Fitting a nanobody to ribosomal protein uS17c

A glycine, the one residue with no side chain, lies between a valine and a methionine on a strand of our target, the fungal small ribosomal subunit protein uS17c. The binder is a nanobody with three binding loops, CDR1, CDR2 and CDR3. None of these designs has been made or tested, so every structure and binding effect here is a prediction.

Target: MRQNLVGMVVSTAMQKTVKVKVPRLKVHKLTQKEMLSHKNYLAHDESGSCILGDIVRIQACRPLSKKKHFSVAEVMKKARTYTDPETGKILQ

Starting nanobody: DVQLQESGGGSVQAGGSLTLSCTASGLLIRYSTMGWYRQAPGKERELIATISTFGRPKYKDSVQGRFIITRDNTGDNTKSTVTLQMNRLKPEDTAVYYCNTRSLMTGEETWGQGTRVTVSS

Folding the sequences together gives this model.
Amino acid sequence: MRQNLVGMVVSTAMQKTVKVKVPRLKVHKLTQKEMLSHKNYLAHDESGSCILGDIVRIQACRPLSKKKHFSVAEVMKKARTYTDPETGKILQ
Amino acid sequence: DVQLQESGGGSVQAGGSLTLSCTASGLLIRYSTMGWYRQAPGKERELIATISTFGRPKYKDSVQGRFIITRDNTGDNTKSTVTLQMNRLKPEDTAVYYCNTRSLMTGEETWGQGTRVTVSS
């Protein structure tokens, strides 16, 4: 069964590749304090349509590069954007 | 999108109890803080209780000791239910009570439609 992870796109700077922040709950062993942490994954984005803030499902695949072992399988929720009425720019 | 379903409001005599419930459904809802706000007529909306992703509550002084917030997470990180047990209610607790979520991932807030609580003398 191929591993699936859900996270938020936090970088689109690389061509056809996104960085995805996947949340984790951790318990600090010594203090027993529960903490929210994350791990970042590189995922292939063939269409190039992901934007910052998108919630995506990434799926394990054969290695596409040294650090890219996942691909975007589904955009589960698009980031909220709006268009600046003066410039026409799409803002987040 | 996050969906909130609130229930449990109504009218009660002073000294009585009510339980409010709020079920939040959405992607990664497990990683959101949740809470209750209230707004009395002519007053600003105020935060009265929060509960962390792992169930640690915090209360406003005016409700400390009378209100109990708890959280149950289910559904593969996509559903959380928060319960507010309100005891020893006073007429000044009369307000519309709002459930709120705030994503720790995105900062996005979602608000319920509000549940009226009326406490009579």
């Amino acid at each position: 069964m191929r591993q699936n992870l859900v996270g938020m796109v936090v970088s689109t700077a690389m061509q056809k590749t996104v960085k995805v922040k996947v949340p984790r709950l951790k318990v600090h062993k010594l203090t027993q304090k529960e903490m929210l942490s994350h791990k970042n994954y590189l995922a292939h984005d063939e269409s190039g349509s992901c934007i910052l803030g998108d919630i995506v499902r990434i799926q394990a695949c054969r290695p596409l590069s040294k650090k890219k072992h996942f691909s975007v399988a589904e955009v589960m929720k698009k980031a909220r954007t709006y268009t600046d009425p003066e410039t026409g720019k799409i803002l987040q | 999108d996050v969906q909130l379903q609130e229930s449990g409001g109504g009218s009660v005599q002073a000294g009585g109890s009510l339980t409010l419930s709020c079920t939040a459904s959405g992607l990664l809802i497990r990683y959101s803080t949740m809470g209750w706000y209230r707004q009395a007529p002519g007053k600003e909306r105020e935060l009265i209780a929060t509960i962390s992703t792992f169930g640690r509550p915090k209360y406003k002084d005016s409700v400390q000791g009378r209100f109990i917030i708890t959280r149950d997470n289910t559904g593969d990180n996509t559903k959380s239910t928060v319960t507010l047990q309100m005891n020893r209610l006073k007429p000044e607790d009369t307000a519309v009570y709002y459930c709120n979520t705030r994503s720790l991932m995105t900062g996005e807030e979602t608000w319920g439609q509000g549940t009226r609580v009326t406490v009579s003398s």

Numbering runs sequentially along each chain, without an antibody scheme. Each round swaps nanobody residues in the best design so far and is compared with that design.

Problem: What happens when phenylalanine 54, in CDR2, changes to arginine?

Solution: The variant scores far below the start and is dropped. Phe54 rests against target Glu34, so a positive charge looks like a natural partner, yet no reliable pose emerges. The contacts cannot tell us why.

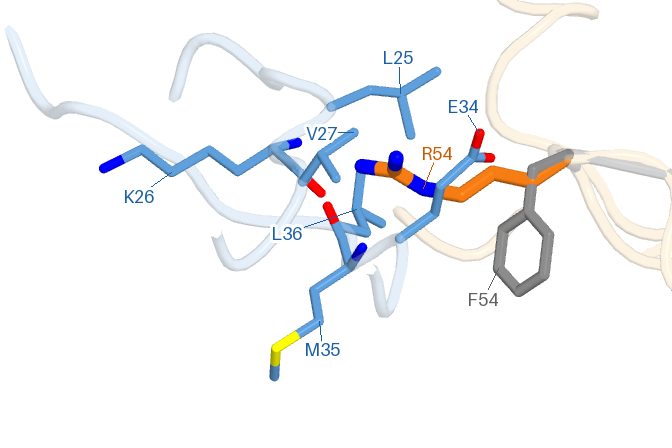
Phenylalanine 54 to arginine, overlaid on the earlier pose near target Leu25 and Glu34, with the old side chain gray, the new orange and target residues blue. Dashes in these pictures mark polar contacts in a single prediction; the text counts only contacts that most of the models share.

Problem: How does CDR1 respond to changing tyrosine 31 to valine?

Solution: The swap is predicted to weaken binding, so Tyr31 stays. Its ring lies against target Pro23, Leu25 and Leu36, whereas the valine variant's placement is uncertain. Valine is probably too short to cover that nonpolar patch.

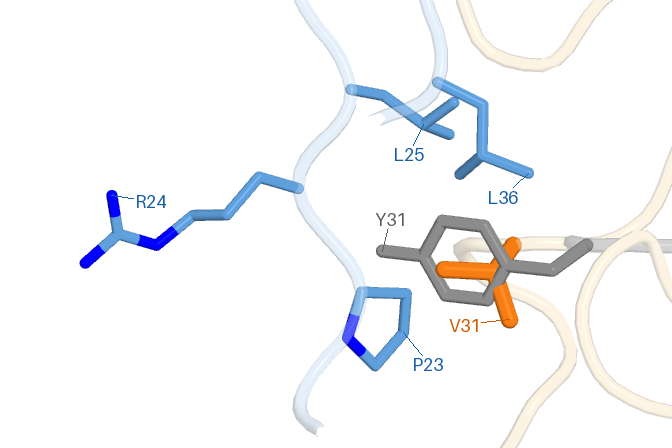
Tyrosine 31 to valine, near target Pro23, Leu25 and Leu36.

Problem: What follows from changing leucine 27 to arginine in CDR1 and methionine 105 to phenylalanine in CDR3?

Solution: The predicted effect is positive, and the pair enters the best design so far. Leu27 lay on target Ile55 and Met76; arginine keeps Met76 and forms a salt bridge, a pairing of opposite charges, with target Glu74. Met105 touched target Lys21 and Pro23, while phenylalanine spreads over Val6, Gly7, Met8, Pro23 and Ile55. The glycine plausibly leaves room for a flat ring.

The pose also shifts. Binder Leu28 leaves target Val6 for Met76 and Lys77, binder Tyr31 trades target Leu25 for Val6, and binder Asp1 loses its bridge to Lys77. Neither swap can take sole credit.

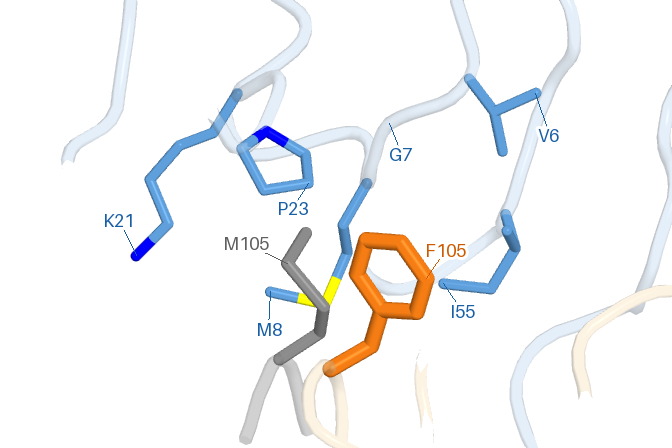
Methionine 105 to phenylalanine, with target Val6, Gly7, Met8, Pro23 and Ile55.

Problem: What does reversing the charge do, changing arginine 27 to glutamate?

Solution: This version scores below the best design so far, and Arg27 remains. The bridge to target Glu74 disappears, and glutamate only grazes target Met76 and Lys77. An acid likely makes a poor neighbour for Glu74, even with a lysine nearby.

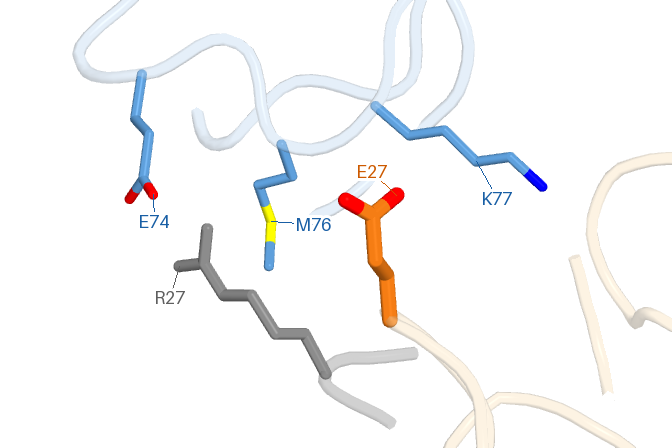
Arginine 27 to glutamate, beside target Glu74, Met76 and Lys77.

Problem: What comes of changing serine 32, in CDR1, to tyrosine?

Solution: Tyrosine is predicted to strengthen binding and is carried forward. Serine had no consistent partner, and the larger ring just brushes target Lys77. That lysine regains its bridge with Asp1 of the nanobody framework and loses contact with binder Leu28. The benefit may therefore be indirect.

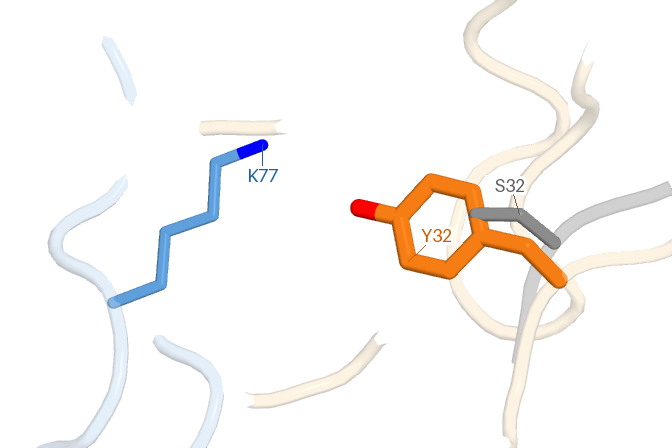
Serine 32 to tyrosine, near target Lys77.

Problem: How does the design fare with arginine 27 to leucine and phenylalanine 54 to leucine together?

Solution: It scores about level, and neither swap is kept. Leu27 gives up the bridge to target Glu74 and only skims Met76. Leu54 retains target Leu25 and Glu34 but misses Val27, which the ring now reaches. Binder Glu108 also loses its bridge to target Lys77. These losses leave the even result unexplained.

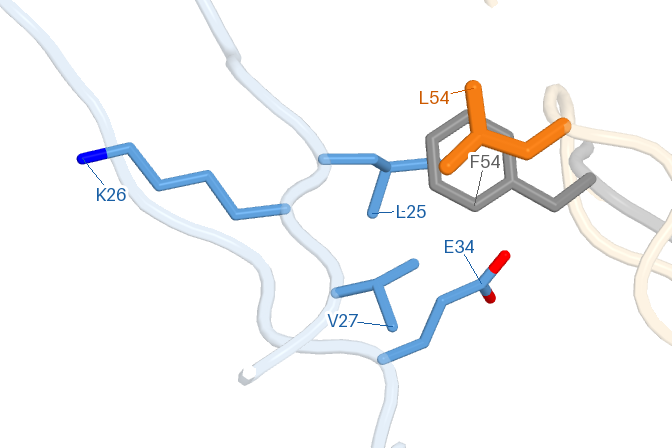
Phenylalanine 54 to leucine, with target Leu25, Val27 and Glu34.

Problem: What is the effect of changing arginine 27 to tryptophan?

Solution: The predicted effect is strongly negative, so arginine stays. Tryptophan cannot form the bridge to target Glu74 and makes only glancing contact with Met76 and Lys77. Binder Glu108 loses Lys77 too, although binder Leu104 gains a backbone hydrogen bond to target His38. Bulk seems a poor substitute for charge here.

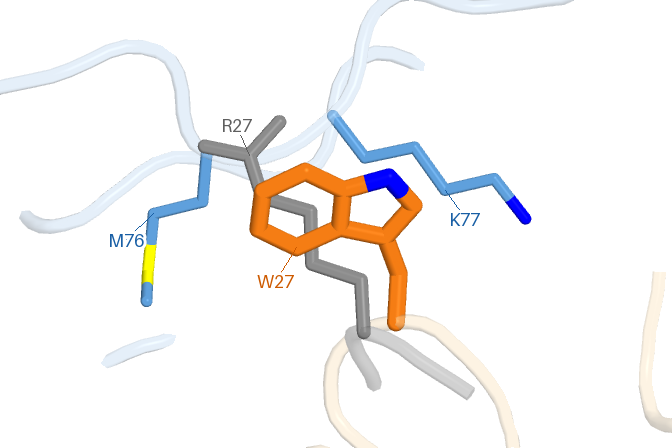
Arginine 27 to tryptophan, with the old binder overlaid on the new pose near target Met76 and Lys77.

Problem: What happens with phenylalanine 54 to leucine and phenylalanine 105 to methionine?

Solution: Predicted binding is essentially unchanged, and both rings stay. Leu54 keeps target Leu25 and trades Val27 and Glu34 for Lys26. Met105 covers target Val6, Gly7, Pro23 and Ile55, missing only Met8, while binder Leu28 regains target Lys77. A flexible nonpolar chain can apparently do much of the ring's job at 105.

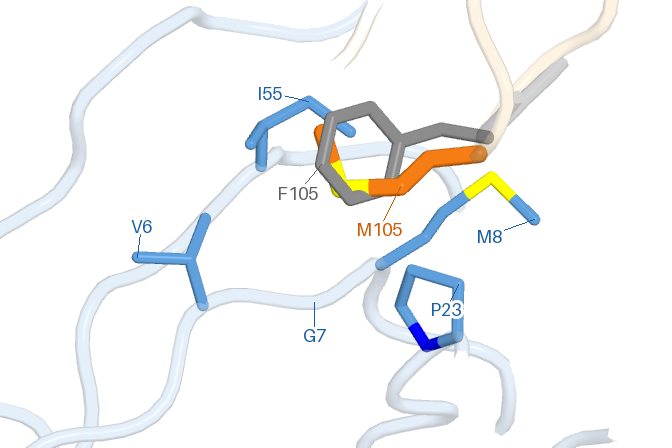
Phenylalanine 105 to methionine, against target Val6, Gly7, Pro23 and Ile55.

Problem: What does changing leucine 104 to valine do in CDR3?

Solution: The predicted effect is neutral, and leucine is retained. The shorter valine loses target Leu25 and finds no lasting replacement, while binder Tyr31 picks up target Pro23. Either the lost contact matters little or the new one offsets it.

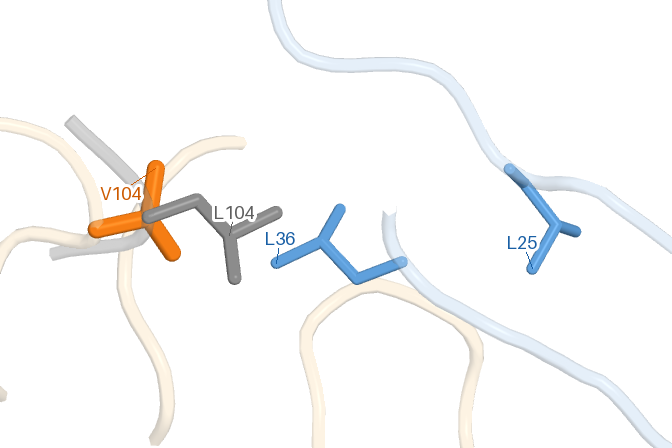
Leucine 104 to valine, near target Leu25 and Leu36.

Problem: What does phenylalanine 54 to arginine do in the present design?

Solution: It scores above the best design so far and is adopted. The ring lay on target Leu25, Val27 and Glu34; arginine touches Leu25 and Glu34 only lightly, and binder Glu108 loses its bridge to target Lys77. The contacts do not account for the gain. Since this swap fared badly at the start, its effect evidently depends on the surrounding design.

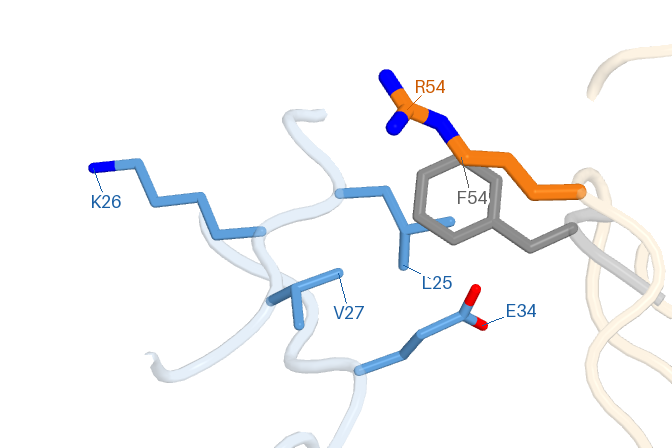
Phenylalanine 54 to arginine, beside target Leu25, Val27 and Glu34.

Problem: And if we change arginine 54 to serine?

Solution: The two score about the same, so Arg54 stays. Serine replaces arginine's light contacts with a hydrogen bond to target Glu34. In this setting, neither length nor positive charge appears necessary.

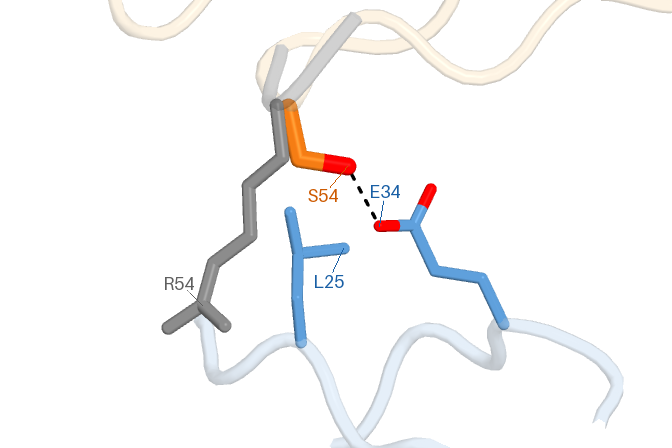
Arginine 54 to serine, near target Leu25 and Glu34.

Problem: How does CDR1 take tyrosine 31 to isoleucine?

Solution: The swap is predicted to weaken binding sharply and is discarded. Tyr31 now rests on target Val6, and without it there is no dependable pose. As with valine, a branched nonpolar side chain falls short, suggesting that the ring's size or shape helps seat the loop.

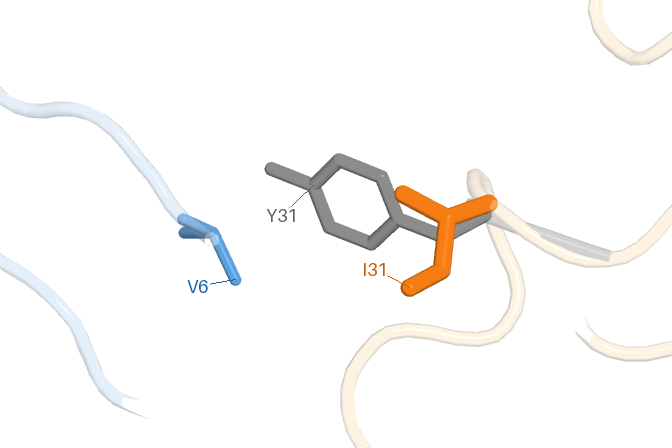
Tyrosine 31 to isoleucine, overlaid on the earlier pose near target Val6.

Problem: What follows from serine 52 to alanine in CDR2 with threonine 106 to serine in CDR3?

Solution: Predicted binding holds steady, and the pair is set aside. Alanine lacks the hydroxyl that bonded to target Glu34 and only brushes that residue and Leu25; binder Arg56 also leaves Glu34. Meanwhile Ser106 settles on target Met8, which threonine merely grazed, and binder Phe105 gains Met8 too. Losses and gains may cancel.

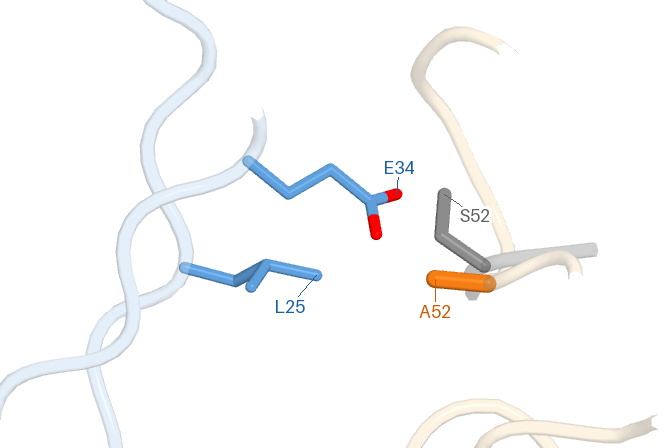
Serine 52 to alanine, beside target Leu25 and Glu34.

Problem: What does arginine 27 to leucine do on its own?

Solution: The predicted effect is negative, so Arg27 is kept. Leucine loses the bridge to target Glu74 and most of the contact with Met76, though binder Leu104 gains a backbone bond to target His38 and binder Phe105 gains Met8. This supports a role for the bridge, even if its loss was tolerated earlier alongside Leu54.

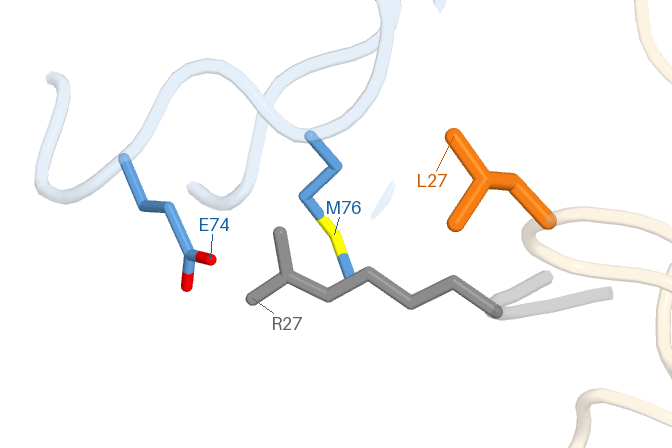
Arginine 27 to leucine, near target Glu74 and Met76.

Problem: How does CDR3 respond to leucine 104 to isoleucine with phenylalanine 105 to tyrosine?

Solution: The pair scores far below the best design so far and is dropped. Leu104 now lies on target Pro23 and Leu36, and isoleucine keeps only Pro23. Tyr105 retains the ring's contacts, adds target Met8 and hydrogen-bonds to the backbone of target Val6. Binder Glu108 even gains bridges to target Lys77 and Arg80. Burying a hydroxyl or branching near the backbone could be costly, but the contacts do not settle the cause.

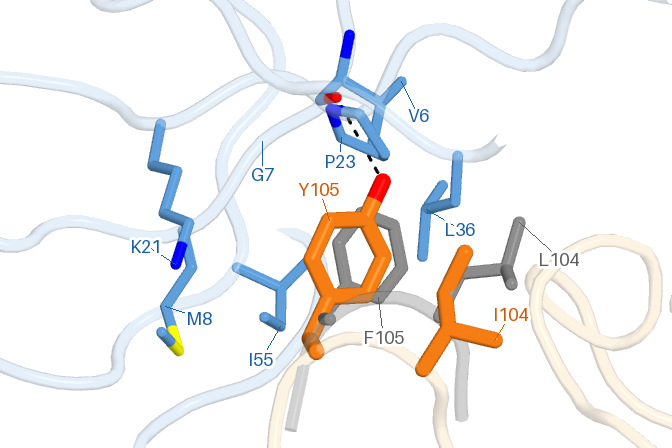
Leucine 104 to isoleucine and phenylalanine 105 to tyrosine, with target Val6, Gly7, Pro23 and Leu36.

Problem: What about leucine 104 to histidine with threonine 106 to aspartate?

Solution: Together they are predicted to strengthen binding, and both are kept. His104 preserves contact with target Pro23 and Leu36 and adds a backbone hydrogen bond to target His38. Asp106 lies against target Met8 more closely than threonine did. Binder Phe105 also gains Met8, and binder Glu108 bridges to target Arg80. The loop may sit better as a whole, but the two contributions cannot be separated.

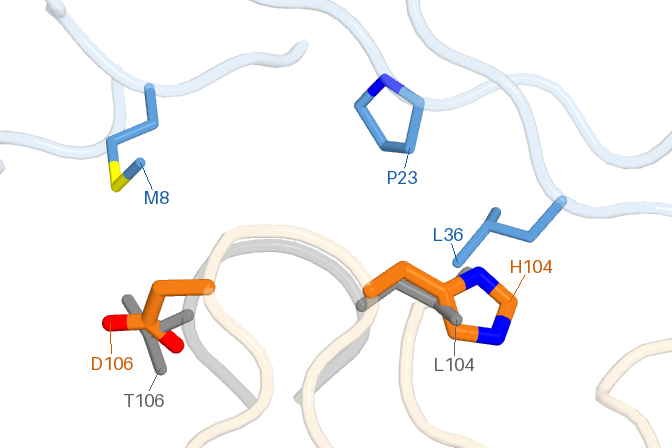
Leucine 104 to histidine and threonine 106 to aspartate, with target Met8, Pro23 and Leu36.

Problem: What comes of leucine 28 to valine in CDR1 with serine 52 to arginine in CDR2?

Solution: The predicted effect is about nil, and neither is adopted. Val28 keeps target Met76 and Lys77 but loses Ile55. Arg52 turns serine's hydrogen bond with target Glu34 into a salt bridge and contacts Leu25, while binder Phe105 gains a backbone bond to target Lys21. However, binder Arg54 loses Leu25, and binder Arg56 loses Glu34 and its bond to the backbone of target Gln32. The new arginine seems to take over its neighbours' partners.

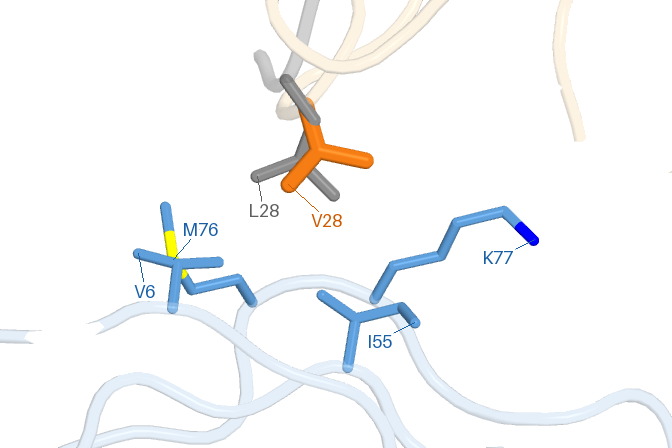
Leucine 28 to valine, with target Ile55, Met76 and Lys77.

The best design overall carries Arg27, Tyr32, Arg54, His104, Phe105 and Asp106. It scores far above the start, and its interface is modelled with confidence.

Final nanobody: DVQLQESGGGSVQAGGSLTLSCTASGRLIRYYTMGWYRQAPGKERELIATISTRGRPKYKDSVQGRFIITRDNTGDNTKSTVTLQMNRLKPEDTAVYYCNTRSHFDGEETWGQGTRVTVSS

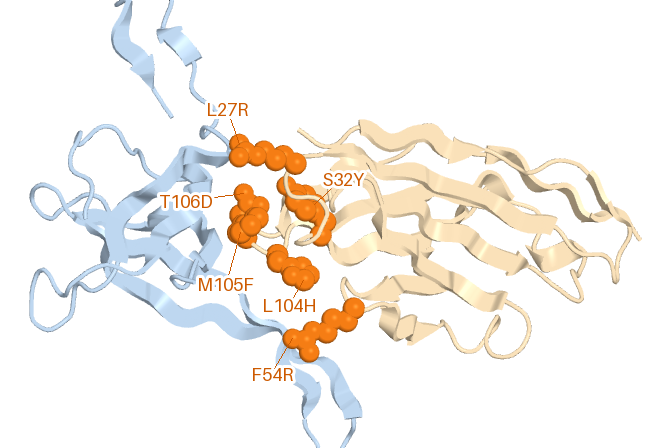
The final complex, with the target pale blue, the binder pale orange and side chains that differ from the start as orange spheres.

So what does this target want? The predictions favor a sizeable nonpolar side chain at binder position 105, covering target Val6, Gly7, Met8, Pro23 and Ile55; phenylalanine fits, and methionine is tolerated in one pairing. Beside it they favor His104 and Asp106 as a pair. In CDR1, they favor Arg27 to meet target Glu74 and Met76, Tyr31 on target Val6, and tyrosine at 32, with Leu28 providing nonpolar contact. Binder Asp1 and Glu108 complement target Lys77 and Arg80, though those bridges come and go without tracking the outcomes.

CDR2 is more forgiving. Its polar residues at 52, 54 and 56 face target Leu25, Gln32 and Glu34, and arginine and serine do comparably at 54 once the other loops have changed. The predictions argue against glutamate, tryptophan or a lone swap to leucine at 27, valine or isoleucine at 31, and Ile104 combined with Tyr105.